# Substitutions in a minibinder against a Roadblock/LC7 domain

A tyrosine marked one end of the binding site on this target, a Roadblock/LC7 domain-containing protein from Alphaproteobacteria. Its side chain offered both a ring for packing and a hydroxyl for hydrogen bonding. Beyond it ran a helical surface of mostly aliphatic residues and threonines, with an arginine near the far end.

Target sequence: MTSDIQTTDTVDAILELSSDIRYVAVRLDGNLSMKQRDGLSDASASESDHYEEILVNPTLLTLAAARGNIDCGGLKFLVVGYGNFQQLVVPVPNGHASVCVPYGVECTSFVSAIYRLCCAAST

Starting minibinder, 87 residues: SIRVVVELYGFSAERVLDVVEPLARQFKKVLGPDVDVEITIEQDGNDYDIEILFTNPAPEYSNLKELRITLELRPGRRLRVELEVVL

Computed backbone of the complex, before any changes:
Amino acid sequence: MTSDIQTTDTVDAILELSSDIRYVAVRLDGNLSMKQRDGLSDASASESDHYEEILVNPTLLTLAAARGNIDCGGLKFLVVGYGNFQQLVVPVPNGHASVCVPYGVECTSFVSAIYRLCCAAST
Amino acid sequence: SIRVVVELYGFSAERVLDVVEPLARQFKKVLGPDVDVEITIEQDGNDYDIEILFTNPAPEYSNLKELRITLELRPGRRLRVELEVVL
Repeated sequence: MTSDIQTTDTVDAILELSSDIRYVAVRLDGNLSMKQRDGLSDASASESDHYEEILVNPTLLTLAAARGNIDCGGLKFLVVGYGNFQQLVVPVPNGHASVCVPYGVECTSFVSAIYRLCCAAST
Repeated sequence: SIRVVVELYGFSAERVLDVVEPLARQFKKVLGPDVDVEITIEQDGNDYDIEILFTNPAPEYSNLKELRITLELRPGRRLRVELEVVL
């Protein structure tokens, strides 16, 4: 629908939260937009990033939410510490957002802003 | 191929089914209306082996051969989940 314009705008808004954010993906209502900050060489294939956002991250979120729903009050966010960077994954009612930041960044500080931006795009 | 393994603790048999249905539903929606979904459940006492297999995804995923999700419930409420994205 008009959702891919909204996901593109949301990606840009999240990228502007901090110069430390190297990569943003937003998937809302099945529409996926992804953007890397300029000056980065391709370290992964775009194919790989695509399947990460449509298959891998949704699976991790579903599993963590199911575990959290047992006795932990659900899931608010997931942080994956890869060898060279951190990936923050934030679930929202109709999808998720992912950001990659270098180590040394307090990436959980972005959770509320990311959630708010994604929810605003859905209205 | 992409392979992800997660081990979780605290899952009863009933709670494992709470994972199976949403994963099957969400990926049937993602992979297209004509995707083939096969769910196999094997039980041996209180141990469960569950496989969710998606084949024939929509043409826009032309290099994706299958998505396979295997769930193993074992003593101590230990759930092992393996996701395999077969390219």

None of these binders was made or assayed, so all structures and outcomes are computed predictions. Each step was applied to the baseline, the best design at that point, and judged against it. All substitutions were in the binder.

## The Tyr51 end of the target and the flanking contacts

Step 1, Leu87Ala, shortened the binder's terminal residue, which had rested against target Tyr51. The design ranked about the same, and the baseline was kept. Alanine only grazed the ring, and binder Phe27 lost contact with target Pro58. The terminal leucine apparently contributed little.

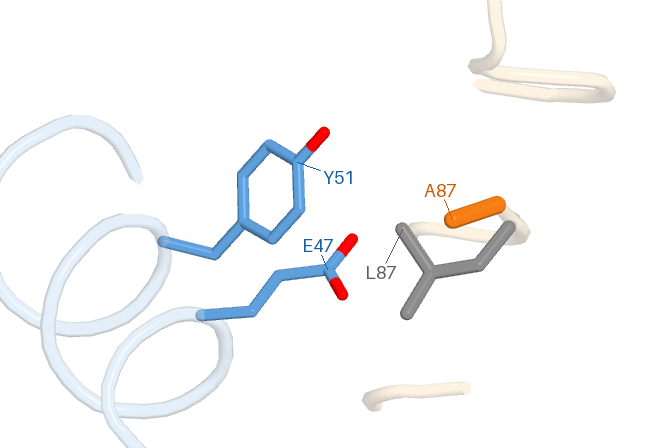
Leu87Ala beside target Glu47 and Tyr51, with the old side chain in gray, the new one in orange and target residues in blue. Dashes in these pictures mark polar contacts in a single prediction; the text goes by what most predictions agree on, which may be fewer bonds.

Step 2 was Val19Ala/Leu87Phe. Val19, on the binder's first helix, had brushed target Leu63 and Ala66, while Leu87 lay against target Tyr51. The variant ranked far worse and was dropped. It could not be placed reliably on the target. Lost support beneath the helix or crowding at the terminus could have been responsible.

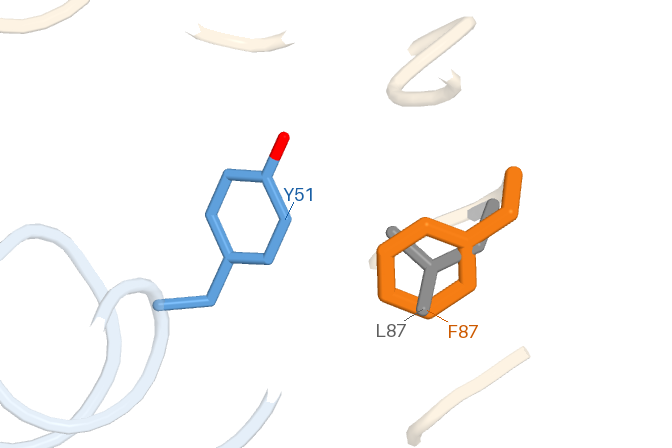
Leu87Phe near target Tyr51, with the variant overlaid on the earlier design's pose.

In step 3, Phe27Leu/Leu67Gln changed a helix residue covering target Leu55 and Pro58 and a strand residue that also met Leu55. By the model, this design was far less likely to bind, and it was not kept. No dependable binding mode emerged. Shrinking one side chain and making the other polar probably stripped hydrophobic cover from target Leu55, though their separate effects were unknown.

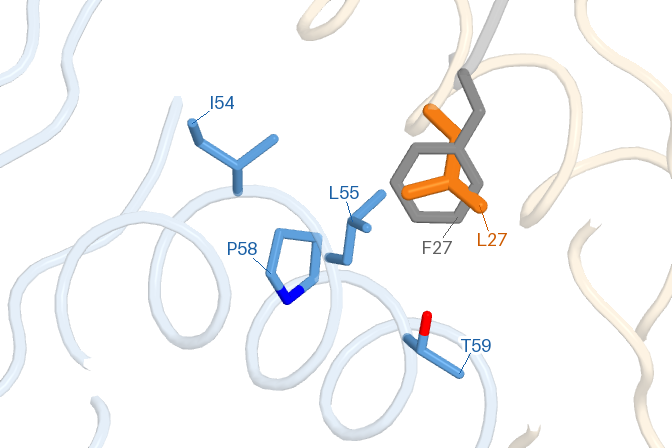
Phe27Leu with target Ile54, Leu55, Pro58 and Thr59.

Step 4, Tyr9Asp/Asp34Gly, altered two loop positions. Tyr9 had hydrogen-bonded through its backbone to target Arg67, and Asp34 had no persistent target contact. The modelled interface improved, and both substitutions entered the baseline. Asp9 kept the backbone bond, Gly34 still had no regular partner, and binder Pro22 gained contact with target Thr62. A negative charge in the arginine's neighbourhood may have helped, or glycine may have relaxed its loop, but the contacts did not settle the cause.

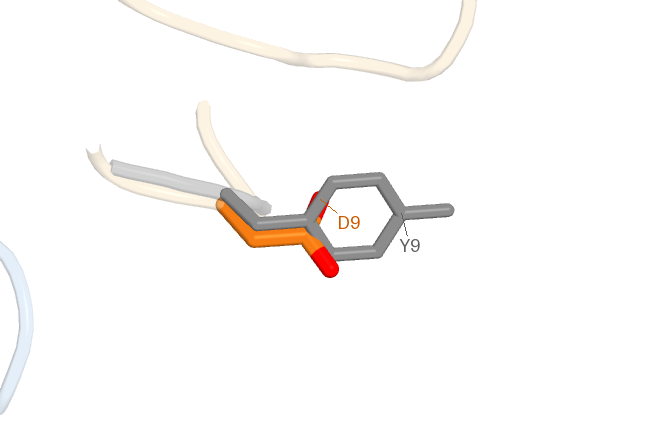
Tyr9Asp, with no target residue near enough to be drawn.

## The hydrophobic stretch from target Tyr51 to Ile70

Step 5 replaced two phenylalanines with Phe11His/Phe27Asp. Phe11 had covered target Ala66, Arg67 and Ile70, and Phe27 had covered target Leu55 and Pro58. The pair was expected to reduce affinity greatly and was rejected. The model found no convincing complex. Burying aspartate against nonpolar side chains is costly and was a plausible cause, although the more polar histidine may have contributed.

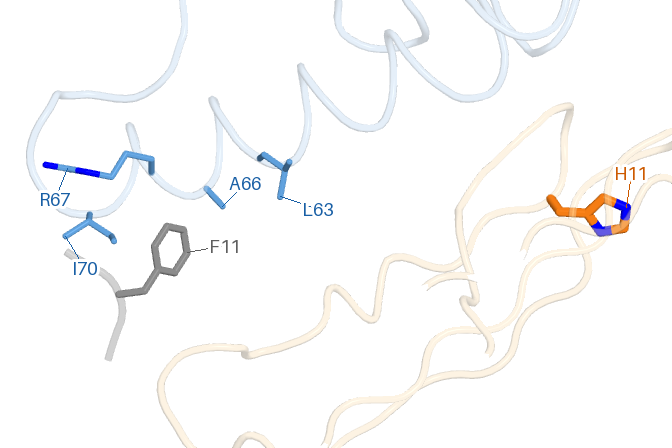
Phe11His superimposed on the earlier design's pose, with target Leu63, Ala66, Arg67 and Ile70.

Step 6, Leu64Trp, enlarged a loop residue that sat against target Tyr51. It ranked far worse, leaving the baseline unchanged. The binder's position became uncertain, which suggested that the indole was too bulky for the space leucine had occupied.

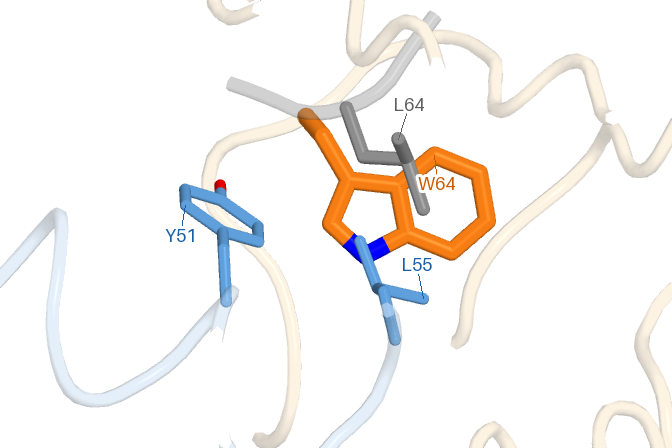
Leu64Trp beside target Tyr51 and Leu55.

Leu8Val/Asp18Ile followed in step 7. Leu8, on the first strand, had packed against target Leu63, while Asp18 on the helix had only skimmed target Ala66. The modelled interface deteriorated severely, and the pair was set aside. There was no trustworthy pose to inspect. Valine may have been too short to reach the target leucine, or isoleucine may have disturbed the binder's helix.

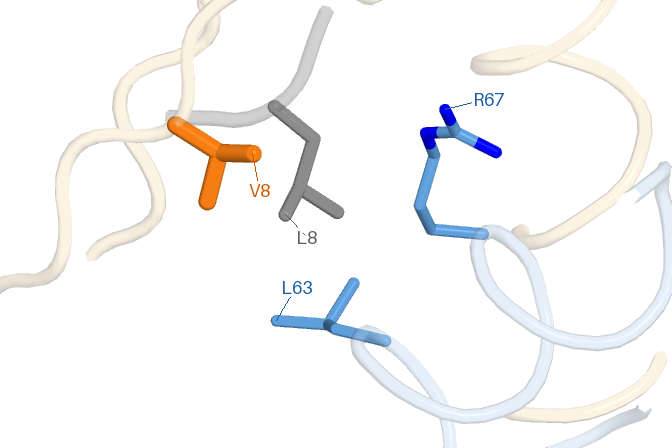
Leu8Val with target Leu63 and Arg67.

Step 8, Leu83Ile, moved the branch point of a fifth-strand side chain touching target Val56 and Thr59. The ranking was essentially unchanged, so the baseline stood. Isoleucine kept those partners and added target Leu60, while binder Phe27 and Leu64 gained packing. However, binder Val6 and Val19 lost target Leu63, and binder Phe11 lost target Ile70. The gains and losses may have cancelled.

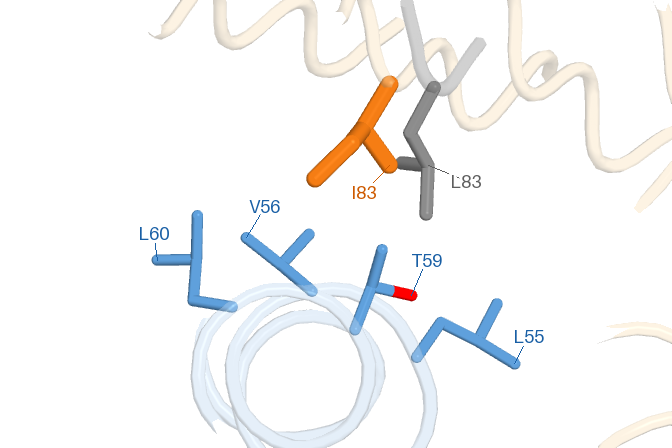
Leu83Ile among target Leu55, Val56, Thr59 and Leu60.

In step 9, Phe11Ile/Leu83Asn changed the ring over target Ala66, Arg67 and Ile70 and the leucine against target Val56 and Thr59. The model judged binding far less likely, and neither substitution was retained. No reliable arrangement of the complex remained. An amide in the largely nonpolar centre was a likely liability, but a poor fit of Ile11 could not be excluded.

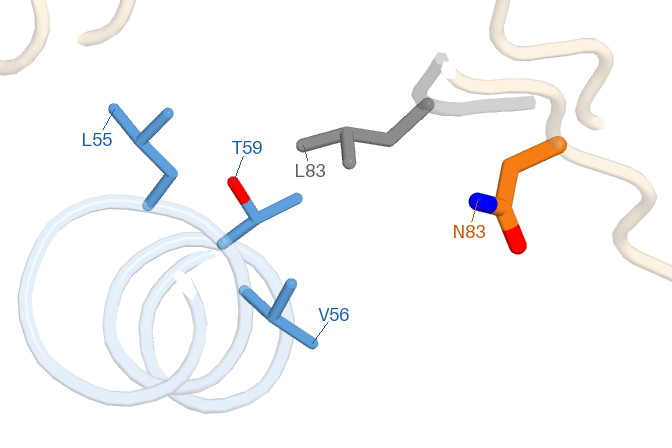
Leu83Asn overlaid on the earlier design's pose, with target Leu55, Val56 and Thr59.

## The binder loops at either edge

Step 10, Ser62Thr, added a methyl group to a loop residue in marginal contact with target Tyr51. The variant ranked far worse and was discarded. Threonine had no lasting target contact. Binder Phe27 gained target Thr59, but binder Val6, Phe11 and Pro22 lost target Leu63, Ile70 and Thr62, respectively. These shifts did not clearly explain so large an effect; the branched side chain may have strained the loop.

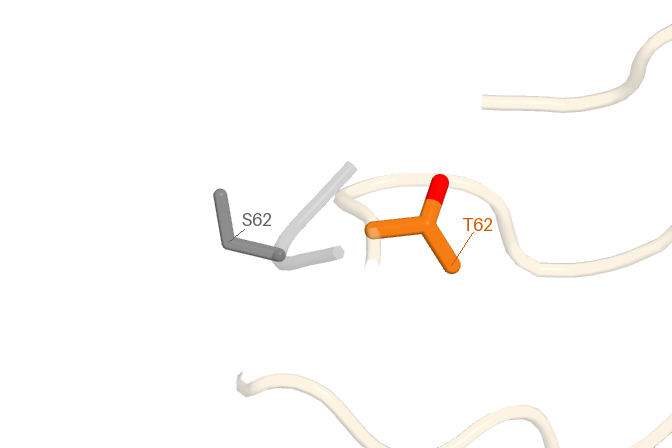
Ser62Thr, with the old binder overlaid on the new pose and no target residue close enough to show.

Step 11, Phe11Tyr, added a hydroxyl to the ring lying on target Ala66, Arg67 and Ile70. It was expected to reduce affinity sharply, and phenylalanine stayed. Tyrosine hydrogen-bonded to the backbone of target Leu63 and still met Arg67, but no longer covered Ala66 or Ile70. The new bond apparently did not repay the cost of bringing a polar group into this patch.

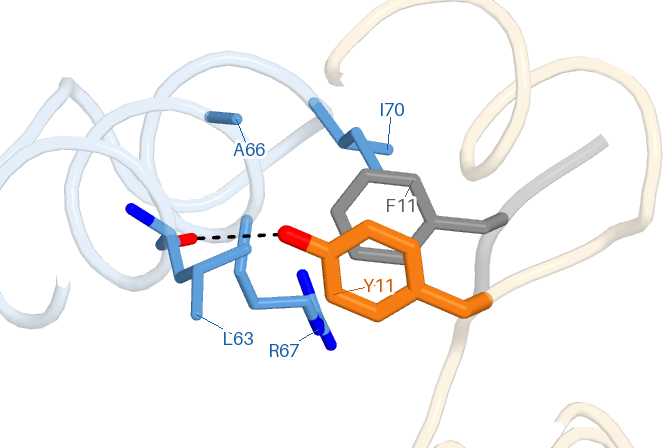
Phe11Tyr against target Leu63, Ala66, Arg67 and Ile70.

## The centre, from target Leu55 to Leu63

Step 12, Leu67Phe, placed a ring at the fourth-strand position that touched target Leu55. It was expected to enhance affinity and joined the baseline. Phe67 kept that contact, while binder Phe27, Asn63 and Leu64 gained packing on target Thr59, Tyr51 and Leu55, respectively. The contacts lost in step 10 were lost here too, so they were unlikely to explain that earlier result alone. The larger side chain probably completed the hydrophobic cluster around target Leu55.

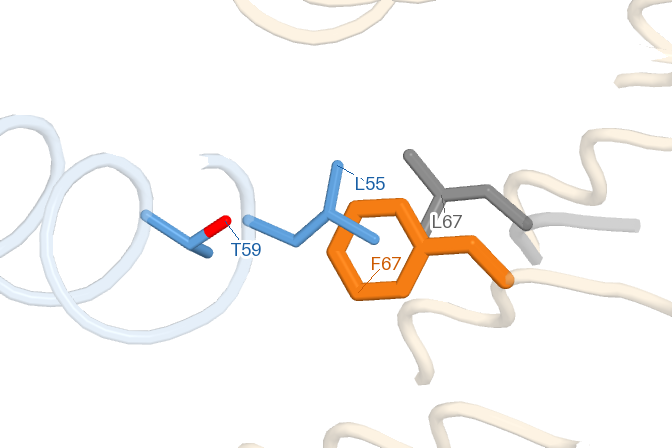
Leu67Phe beside target Leu55 and Thr59.

Step 13 made the same exchange on the helix with Leu23Phe, where the leucine then touched target Thr62. The design ranked worse and was not adopted. The ring reached target Thr59 and Leu63 as well as Thr62. Wider contact did not mean a better fit, perhaps because the ring crowded the space between the helices.

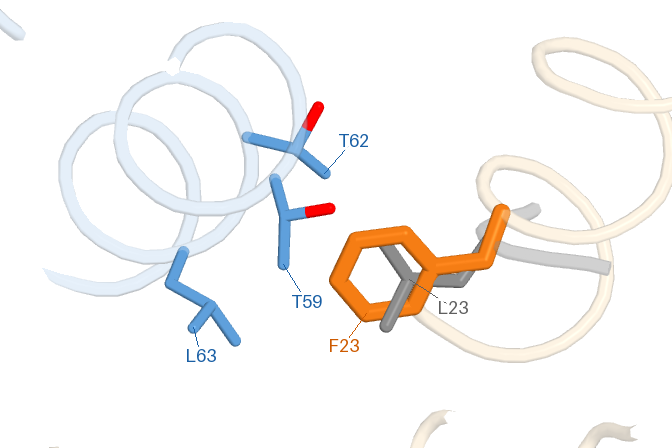
Leu23Phe with target Thr59, Thr62 and Leu63.

Step 14 combined two strand substitutions, Leu71Phe/Leu83Ile. Leu71 had scarcely reached target Leu63, and Leu83 by then lay against target Val56, Thr59 and Leu60. The modelled interface improved, and both were carried forward. Their own contacts were unchanged, but binder Ile2 gained target Val56. Leu83Ile had been neutral on an earlier baseline, so the benefit could have come from Phe71 repacking the binder or from the new residues acting together.

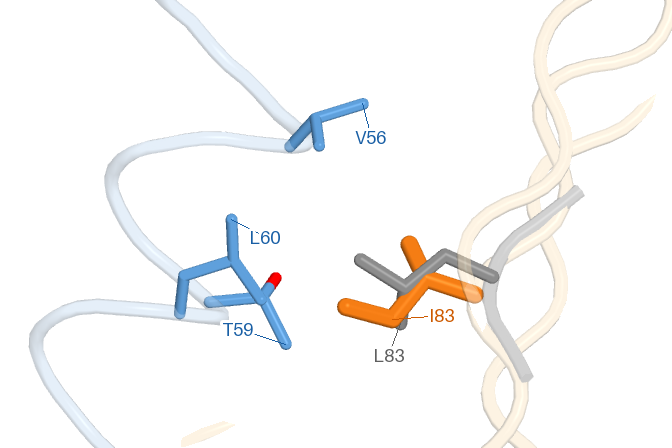
Leu83Ile against target Val56, Thr59 and Leu60.

## The rim and the cluster around target Leu55

Step 15 was Phe11Leu/Leu87Asp, at opposite ends of the site. Phe11 had rested on target Ala66 and Arg67, and Leu87 on target Tyr51. Predicted binding held about level, and the baseline was retained. Leu11 kept the ring's partners, whereas Asp87 made no consistent contact. Binder Val6 and Phe71 gained packing, and binder Leu23 lost target Thr59. Leucine seemed an adequate replacement at position 11, and the terminal contact again looked dispensable.

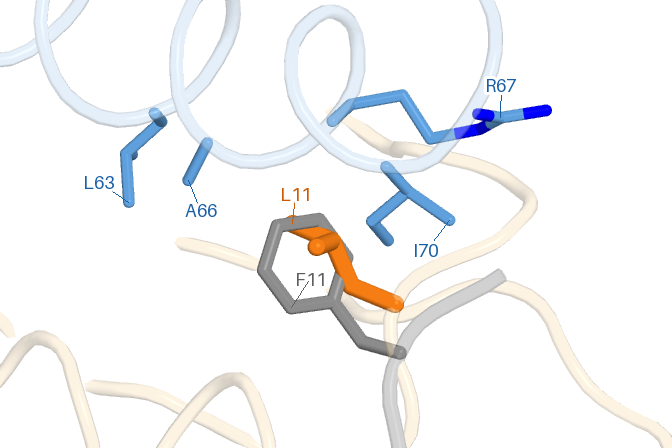
Phe11Leu with target Leu63, Ala66, Arg67 and Ile70.

In step 16, Phe67Met exchanged the ring against target Leu55 for a flexible chain. The modelled interface deteriorated, so phenylalanine remained. Methionine still reached Leu55, but binder Val30, Ile69 and Ile83 lost target Ile54, Thr59 and Val56, respectively. The ring's rigid bulk probably supported the surrounding packing better than methionine or leucine did.

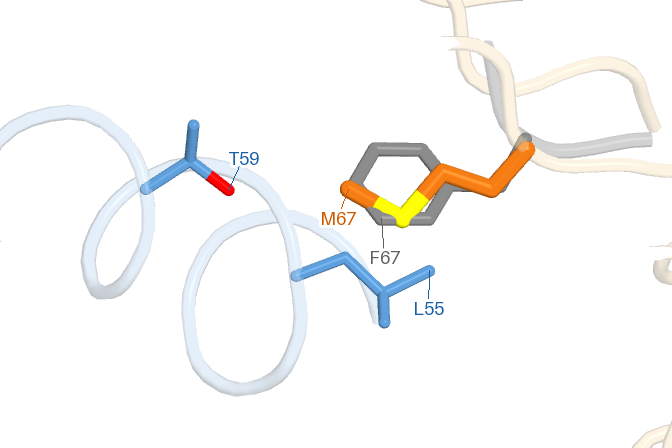
Phe67Met near target Leu55 and Thr59.

Step 17 introduced Leu23Asn/Asn63Trp. Leu23 had packed against target Thr59 and Thr62, while Asn63 had hydrogen-bonded to target Glu47 and Tyr51 and leaned on the tyrosine. The variant was far less likely to bind, by the model, and was dropped. Its placement was unresolved. Lost nonpolar packing on the helix, lost hydrogen bonds in the loop, or both could have accounted for this.

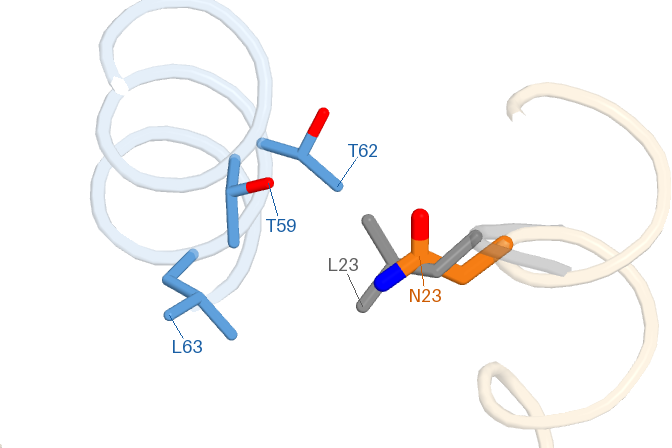
Leu23Asn superimposed on the earlier design's pose, with target Thr59, Thr62 and Leu63.

Step 18 applied Leu64Trp to the current baseline, in which the leucine touched target Tyr51 and Leu55. It ranked worse and was not kept. Tryptophan held Tyr51 but gave up Leu55. Binder Asn63 gained packing on target Glu47, while binder Leu23, Val30 and Tyr61 lost target Thr59, Ile54 and Tyr51, respectively. As in step 6, the indole appeared too large for this position.

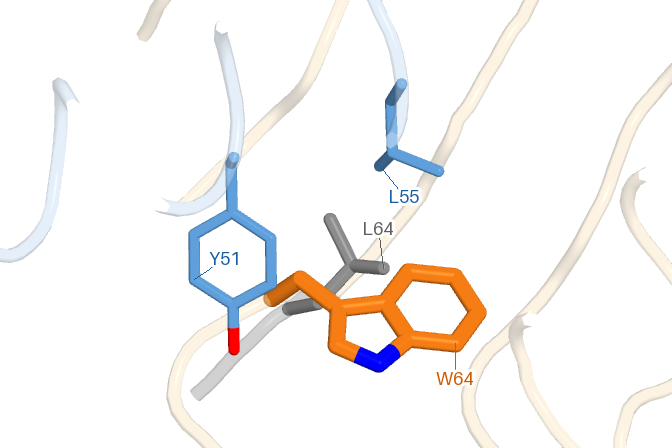
Leu64Trp with target Tyr51 and Leu55.

Step 19, Asp9Glu/Arg15Glu, lengthened the residue whose backbone bonded to target Arg67 and reversed the charge of a helix residue touching target Ile70. Expected affinity was little changed, and the baseline stayed. Both contacts survived, and binder Val6 and Phe11 picked up target Leu60 and Ile70, respectively. Contacts made through a backbone or a side chain's methylene groups could plausibly tolerate such exchanges.

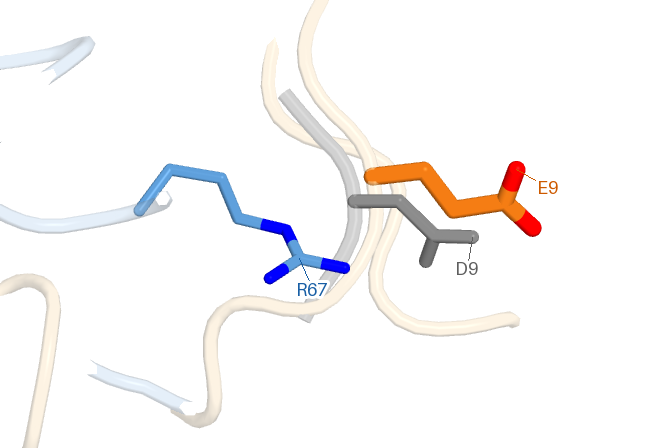
Asp9Glu beside target Arg67.

## The interface as a whole

The best design was the baseline from step 14, carrying Tyr9Asp/Asp34Gly/Leu67Phe/Leu71Phe/Leu83Ile. It ranked far better than the start, and its interface was predicted with confidence.

Its sequence: SIRVVVELDGFSAERVLDVVEPLARQFKKVLGPGVDVEITIEQDGNDYDIEILFTNPAPEYSNLKEFRITFELRPGRRLRVEIEVVL

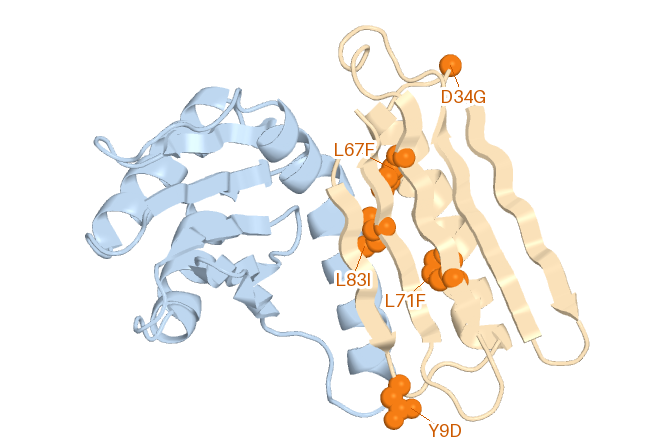
The whole final complex, with the target in pale blue, the binder in pale orange and side chains that differ from the start as orange spheres.

The predictions favored a hydrophobic enclosure of target Leu55, built from binder Phe27, Leu31, Leu64, Phe67 and Val85. Phenylalanine at 67 was the only gain traced to a single substitution. Along the centre, binder Leu23 met target Thr59 and Thr62, leucine or isoleucine at 83 covered target Val56 and Thr59, and binder Leu8 and Val81 met target Leu63.

At one end, the favored design surrounded target Tyr51 with binder Tyr61, Leu64 and the hydrogen-bonding Asn63, which also bonded to target Glu47. At the other, it kept a backbone bond from position 9 to target Arg67, and phenylalanine or leucine suited position 11. Binder positions 9, 15 and 87 tolerated acidic residues.

The predictions disfavored tryptophan at binder position 64, phenylalanine at 23, methionine at 67, tyrosine at 11 and threonine at 62. Polar residues at 23, 27, 67 and 83 also looked best avoided, although each was examined only alongside a second substitution.